Biochemist: Which surface of the target does this binder cover?

Structural biologist: The target is a Sel1 repeat protein from Piscirickettsiaceae, and the modelled site is mostly helical and rich in lysine: Lys30, Lys33, Lys63, Lys66 and Lys70. Among them lie His34, Leu37, Gln38, Gln69 and Gln73, with Trp103 and Met106 at one edge. The binder is an 85-residue minibinder whose first helix carries many acids. Every structure and effect we discuss is computed by a prediction model; nobody has measured binding.

Biochemist: Here are the two starting sequences.
Target: MLALPLQTRASSLQAGVDAFADKDYAQAFKIFKHRSLQGDAIAQFGLAKMYRQGLGMPTDFSKALKWYQKAAQQNYAVAMSHLGEMYEQGLGVQANTETARNWYRMACSNRCSDGCRHLKRLDQTIGH
Starting binder, our first parent sequence: QKLKTESEKDDEIVEDAEDLFEDALKKKGINLDMLGPEEQKKKMEKFLRENPELLKELQKKLGKAGDPTSNFYKFIMEFAKEQEQ

Folding the sequences together gives this model.
Amino acid sequence: MLALPLQTRASSLQAGVDAFADKDYAQAFKIFKHRSLQGDAIAQFGLAKMYRQGLGMPTDFSKALKWYQKAAQQNYAVAMSHLGEMYEQGLGVQANTETARNWYRMACSNRCSDGCRHLKRLDQTIGH
Amino acid sequence: QKLKTESEKDDEIVEDAEDLFEDALKKKGINLDMLGPEEQKKKMEKFLRENPELLKELQKKLGKAGDPTSNFYKFIMEFAKEQEQ
């Protein structure tokens, strides 16, 4: 017979979101990494944000790119827009406006308004 | 002074193995970005067939994990089983 169940929580992803909101970044990181390795796109996005912003650890753009990419491959459009920003600014990669435009186009096609706005800005103001 | 749980240790093992695989793809110029899951899987499998020593190394690293809940662990171990047929 199993021991008494763990504390009642709505979901383990929700526990990660709650820990993040409480600024318990060690707990948020643990939960988001575990869920990310299981393919949870929301957890992958959360983990990438933590690496990009250095929440609970030093900033690591290479890791942020990895996890945004995995979320984007599951059509998580907000992650596509963030990838566009990282390529435009050269964060963890050599800056590349054409790659950034492609990511913004994908985000816009997946109904991310930020992606549409970025794409429009690039097409109207700066091409190089 | 917190001790890592077995789940946290397993996650580190799997992440390290996945990073090794992704670094190997990068060194060969193989880009999986913007590919759908089925095409991505086909390219990953082709790469593993072409690099059997990498597969052996991945199996060794992943064999240290105690709870194989990750997608990468399942992919590698299922692929390795198919190659033995």
Take binder glutamate 15 to tyrosine together with aspartate 19 to glutamate. What do the old residues touch?

Structural biologist: Binder Glu15 packs on target Lys33 and forms salt bridges with Lys33 and Lys63; binder Asp19 bridges Lys63 and Lys66. Predicted affinity falls sharply, and the model no longer places the mutant with confidence. Residue 19 keeps its charge while residue 15 loses it, so the missing acid at 15 is a plausible cause, though the pair can't be separated.

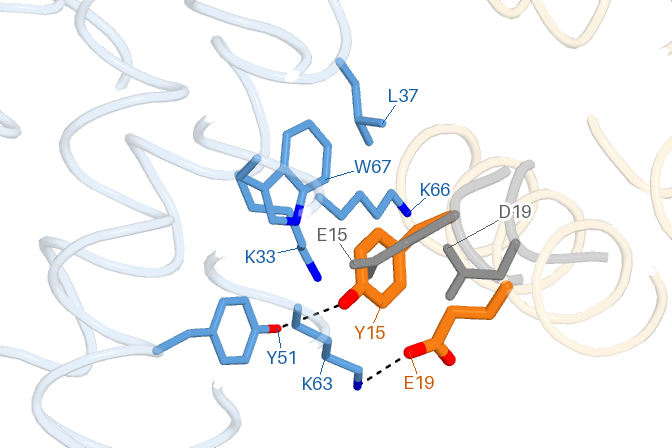
Binder glutamate 15 to tyrosine and aspartate 19 to glutamate, with old side chains gray, new ones orange, and target residues including Lys33, Lys63 and Lys66 blue. The close-ups each come from a single predicted structure, whose polar contacts are dashed; a bond that most other predictions lack is treated as absent in the text.

Biochemist: From the same parent sequence, glutamate 15 to serine with methionine 34 to leucine?

Structural biologist: Glu15 holds the lysine contacts just described, and binder Met34, in a loop, packs on target Trp103 and Met106. This mutant scores below the parent sequence, again without a trustworthy pose. Serine is neutral, so lost attraction to the lysines may contribute; what leucine does by itself stays unknown.

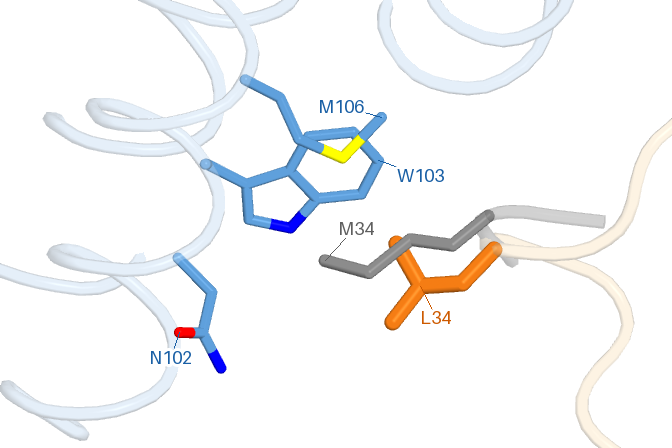
Binder methionine 34 to leucine, laid onto the parent's pose, near target Asn102, Trp103 and Met106.

Biochemist: Next, aspartate 11 to phenylalanine, again with glutamate 15 to serine.

Structural biologist: Binder Asp11, on the first helix, hydrogen-bonds to target His34 and packs on His34 and Leu37. The pair is predicted to be very damaging, and no reliable placement remains. Two acids disappear from a face that meets basic residues, which probably hurts, but the shares of the two replacements are unresolved.

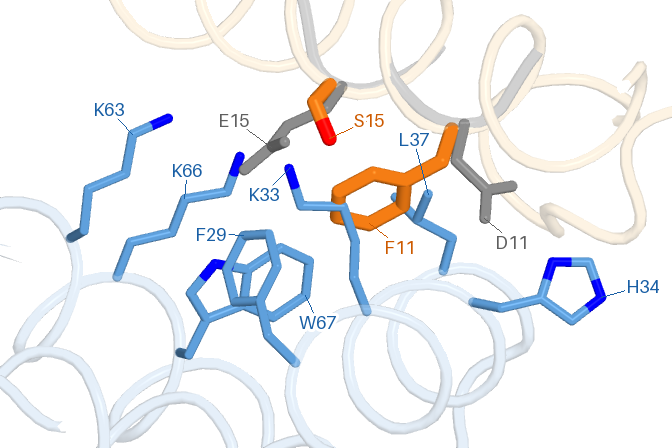
Binder aspartate 11 to phenylalanine and glutamate 15 to serine, laid onto the parent's pose, near target Lys33, His34, Leu37 and Lys63.

Biochemist: What about serine 7 to methionine plus asparagine 71 to proline?

Structural biologist: Binder Ser7 hydrogen-bonds to target His34. Binder Asn71, on the last helix, shares a backbone-to-backbone hydrogen bond with target Leu37, and its side chain bonds to the backbone of Gln38. The double mutant is predicted to improve binding, so both replacements enter the parent sequence. Met7 now packs on His34 and Pro71 on Gln38, while binder Glu22 loses its bridge to Lys66. Added nonpolar contact may outweigh the lost hydrogen bonds, but neither replacement is tested alone.

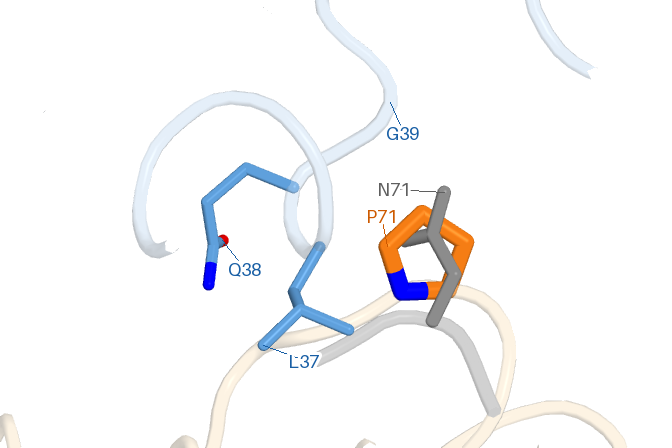
Binder asparagine 71 to proline beside target Leu37, Gln38 and Gly39.

Biochemist: On that new parent sequence, glutamate 18 to alanine with serine 70 to aspartate?

Structural biologist: Binder Glu18 bridges target Lys66 and Lys70, whereas binder Ser70 only grazes Leu37 and Gln38. Predicted affinity drops steeply, and the binding pose becomes uncertain. Alanine can't replace the salt bridges, and aspartate puts a charge near a leucine; either could be responsible.

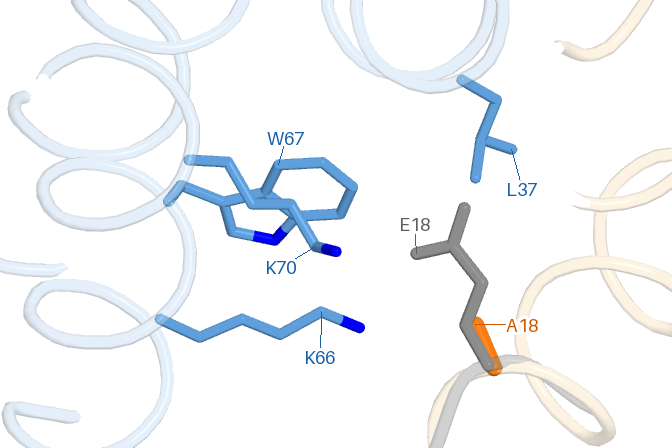
Binder glutamate 18 to alanine, laid onto the parent's pose, near target Leu37, Lys66, Trp67 and Lys70.

Biochemist: Aspartate 11 to proline and aspartate 33 to glutamate?

Structural biologist: Asp11 still bonds to target His34 and packs on His34 and Leu37. Binder Asp33, in a loop, hydrogen-bonds to Gln69 and packs on Gln69 and Trp103. Together the replacements are predicted to be severely harmful, with no dependable pose. Proline removes the acid and tends to disrupt the interior of a helix, so it is the likelier culprit, though glutamate 33 isn't cleared.

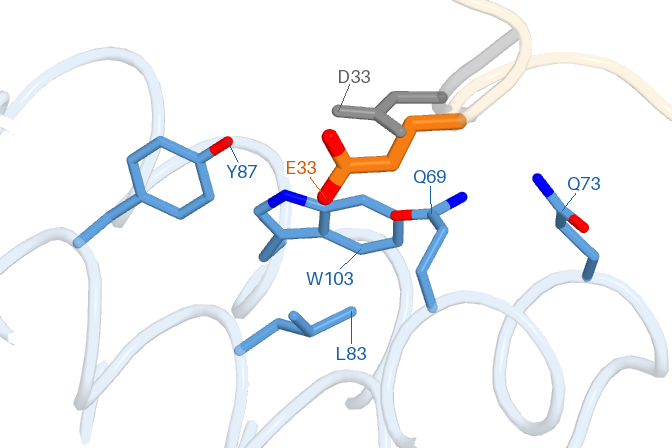
Binder aspartate 33 to glutamate, laid onto the parent's pose, near target Gln69, Gln73 and Trp103.

Biochemist: Then tyrosine at two places: methionine 7 and aspartate 11.

Structural biologist: Met7 packs on target His34, and Asp11 both bonds to and packs on that histidine. The mutant scores far below the parent sequence, and the model can't settle on an interface. Losing the negative charge at 11 may matter here too, but the bulkier ring at 7 changes at the same time.

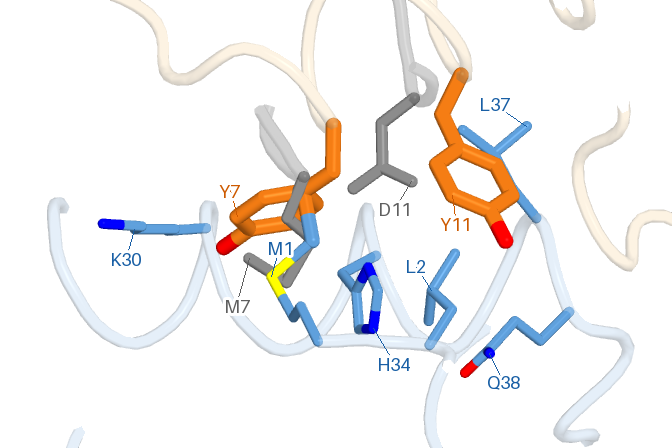
Binder methionine 7 and aspartate 11, both to tyrosine, near target Lys30, His34, Leu37 and Gln38.

Biochemist: Glutamate 22 to glycine with glutamine 40 to methionine?

Structural biologist: Binder Glu22 bridges target Lys70, and binder Gln40, on the second helix, hydrogen-bonds to Gln73. The pair is predicted to be tolerated, with essentially no change, so the parent sequence stays as it is. Gly22 has no lasting contact and Met40 only brushes Gln73. Perhaps these contacts contribute little, although two opposing effects could also cancel.

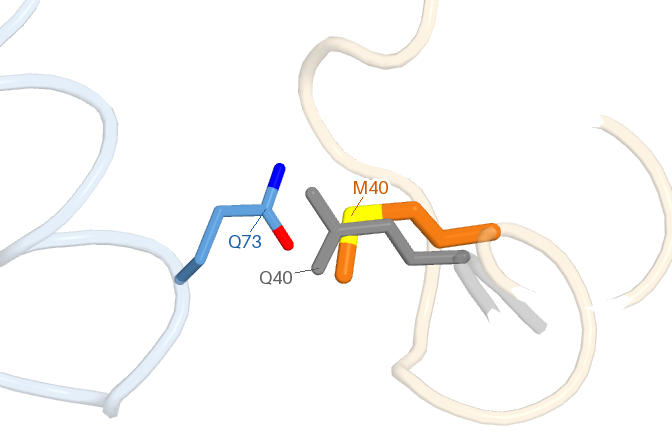
Binder glutamine 40 to methionine beside target Gln73.

Biochemist: Now aspartate 11 to leucine and proline 71 to lysine.

Structural biologist: Asp11 has its His34 and Leu37 contacts, and Pro71 packs on target Gln38. Predicted binding is badly impaired, and the pose is lost to uncertainty. Leucine is nonpolar but can't supply the acid's charge, while lysine adds a positive charge to a binder facing a lysine-rich surface. The two effects remain tangled.

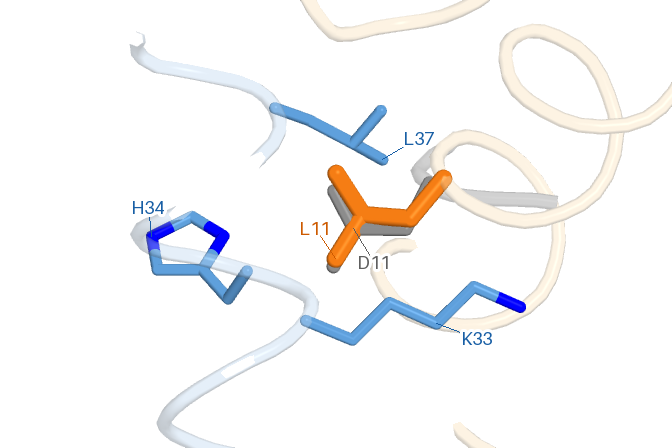
Binder aspartate 11 to leucine near target Lys33, His34 and Leu37.

Biochemist: Aspartate 19 to leucine, along with leucine 32 to methionine?

Structural biologist: Asp19 bridges target Lys63 and Lys66; binder Leu32, in a loop, makes only light contact with Gln69 and Gln73. Predicted affinity falls, plainly but not drastically. This time the pose holds: Leu19 packs on Lys66, and Glu22 gains a bridge to Lys66, but Glu15 loses its own to Lys63. Packing apparently doesn't make up for the lost charge, with the caveat that residue 32 changes too.

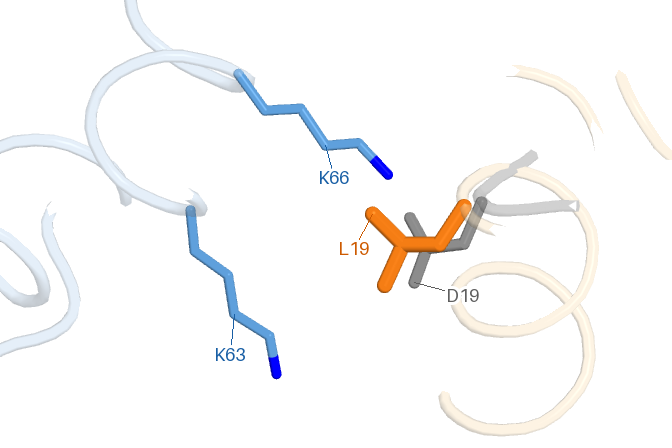
Binder aspartate 19 to leucine near target Lys63 and Lys66.

Biochemist: Glutamate 15 to phenylalanine with leucine 32 to valine?

Structural biologist: In the current parent sequence, Glu15 packs on target Lys33 and Leu37 and bridges Lys33 and Lys63, and Leu32 still touches lightly. The mutant is predicted to be strongly damaging, with no pose to rely on. Phenylalanine could suit Leu37, but it can't pair with lysine as an acid does. That is the likelier reason, not an isolated one.

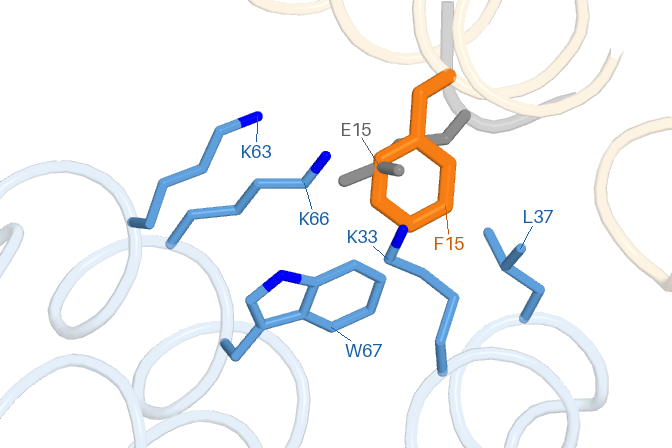
Binder glutamate 15 to phenylalanine, laid onto the parent's pose, near target Lys33, Leu37, Lys63 and Lys66.

Biochemist: Here is a single replacement: aspartate 19 to serine.

Structural biologist: Asp19 has its bridges to target Lys63 and Lys66. By itself, this replacement is predicted to be harmful, a clear loss. Ser19 hydrogen-bonds to Lys66, but Glu15 loses its bridge to Lys63, Glu18 its bridge to Lys66, and Gln40 its bond to Gln73. A neutral hydroxyl seems a weak substitute for a charged acid between two lysines.

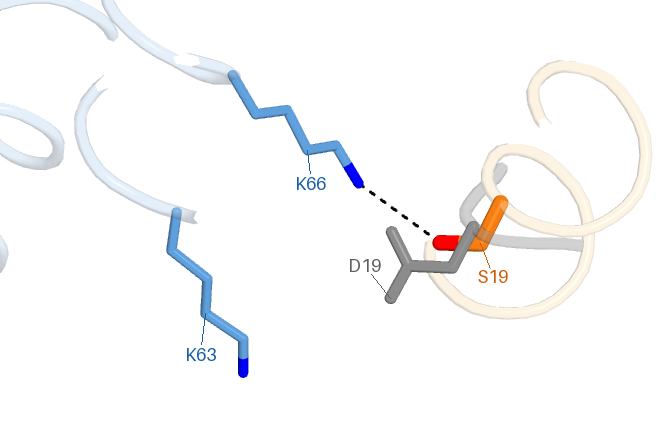
Binder aspartate 19 to serine near target Lys63 and Lys66.

Biochemist: And isoleucine 76 to valine, also alone?

Structural biologist: Binder Ile76, on the last helix, has no lasting contact with the target. The replacement is predicted to be harmless, scoring level with the parent sequence, which is kept. Val76 has no lasting contact either, and the side chains are similar, so a flat result makes sense.

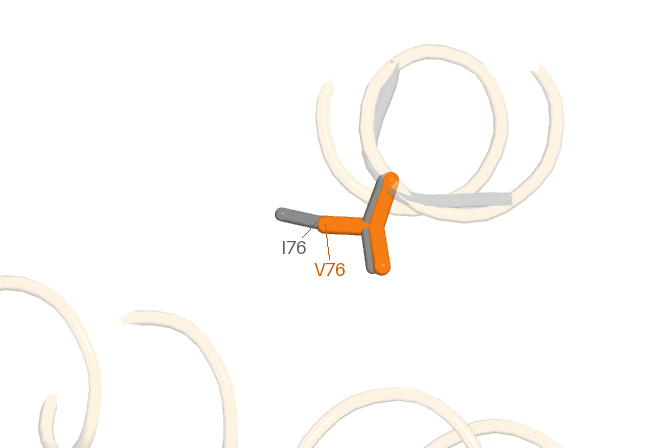
Binder isoleucine 76 to valine, with no target residue close enough to be drawn.

Biochemist: Glutamate 18 to arginine and aspartate 19 to tyrosine?

Structural biologist: Glu18 bridges target Lys66 and Lys70, and Asp19 bridges Lys63 and Lys66. The mutant scores far below the parent sequence, and its placement can't be trusted. Two acids vanish and a positive charge arrives among lysines, so repulsion is a reasonable inference.

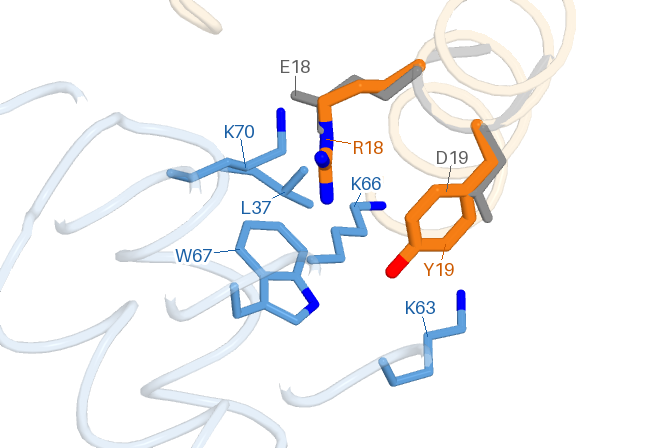
Binder glutamate 18 to arginine and aspartate 19 to tyrosine, laid onto the parent's pose, near target Lys63, Lys66 and Lys70.

Biochemist: Glutamate 15 to tyrosine again, now with proline 71 to lysine.

Structural biologist: Glu15 touches target Lys33, Leu37 and Lys63, and Pro71 packs on Gln38. Predicted affinity collapses, with no confident interface left. The binder loses a negative charge and gains a positive one, a poor trade against this surface, though the model doesn't say which replacement costs more.

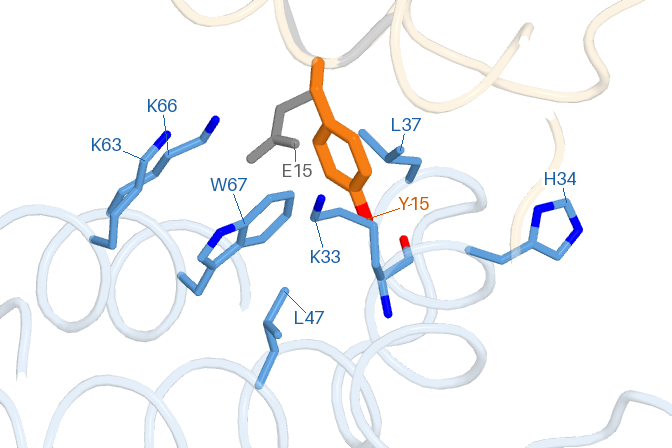
Binder glutamate 15 to tyrosine, laid onto the parent's pose, near target Lys33, Leu37, Lys63 and Lys66.

Biochemist: Glutamate 12 to aspartate, with proline 71 to isoleucine?

Structural biologist: Binder Glu12 has no lasting target contact, while Pro71 packs on target Gln38. The pair is predicted to be advantageous, and both replacements join the parent sequence. Asp12 now bridges Lys33. Ile71 still packs on Gln38 and regains the backbone-to-backbone hydrogen bond with Leu37. Either gain could explain the rise; they aren't tested apart.

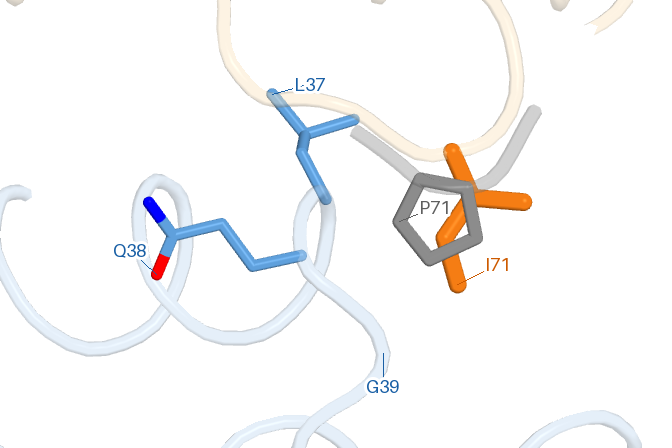
Binder proline 71 to isoleucine near target Leu37, Gln38 and Gly39.

Biochemist: On that updated parent sequence, serine 70 to leucine alone?

Structural biologist: Ser70 packs on target Leu37. Predicted affinity rises clearly, and the replacement is carried forward. Leu70 packs on Leu37 as well, and neighboring Thr69 now packs on Gln38. A larger nonpolar side chain probably suits the target leucine better than a small polar one.

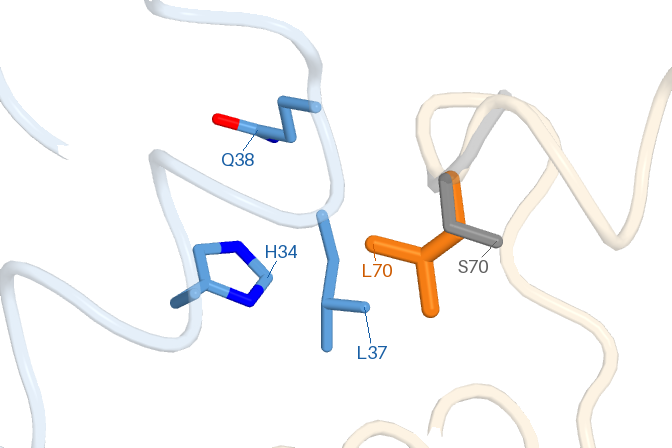
Binder serine 70 to leucine near target His34, Leu37 and Gln38.

Biochemist: So which sequence ends up best?

Structural biologist: The one carrying Met7, Asp12, Leu70 and Ile71. It is predicted to bind far better than the starting design, and its modelled interface is confident.
Best design: QKLKTEMEKDDDIVEDAEDLFEDALKKKGINLDMLGPEEQKKKMEKFLRENPELLKELQKKLGKAGDPTLIFYKFIMEFAKEQEQ

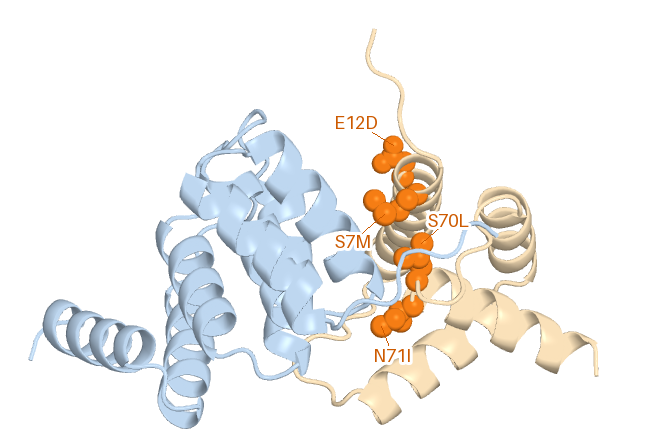
The whole complex, with the target pale blue, the binder pale orange, and side chains that differ from the start shown as orange spheres.

Biochemist: What does this target want from a binder, then?

Structural biologist: The predictions favor an acidic first helix facing the target's lysines. Asp19 has the clearest support, since serine alone lowers predicted affinity. Keeping acids at 11, 15 and 18 is also favored: every mutant that loses one scores lower, though always with a second replacement. Asp12 appears in a better pair and may help through Lys33. Not every acid matters equally, because losing Glu22 alongside the Gln40 replacement changes little.

Biochemist: And away from the lysines?

Structural biologist: Near target Leu37 and Gln38, the predictions favor nonpolar side chains: leucine at 70, supported by a single replacement, and isoleucine at 71, with less certainty. Methionine at 7, against His34, comes from a favorable pair. Met34 and Asp33 are best kept beside Trp103 and Gln69, as their replacements are never tested alone. What to avoid is neutral or positive side chains where the helix acids meet lysines, and, more tentatively, aspartate at 70 or lysine at 71.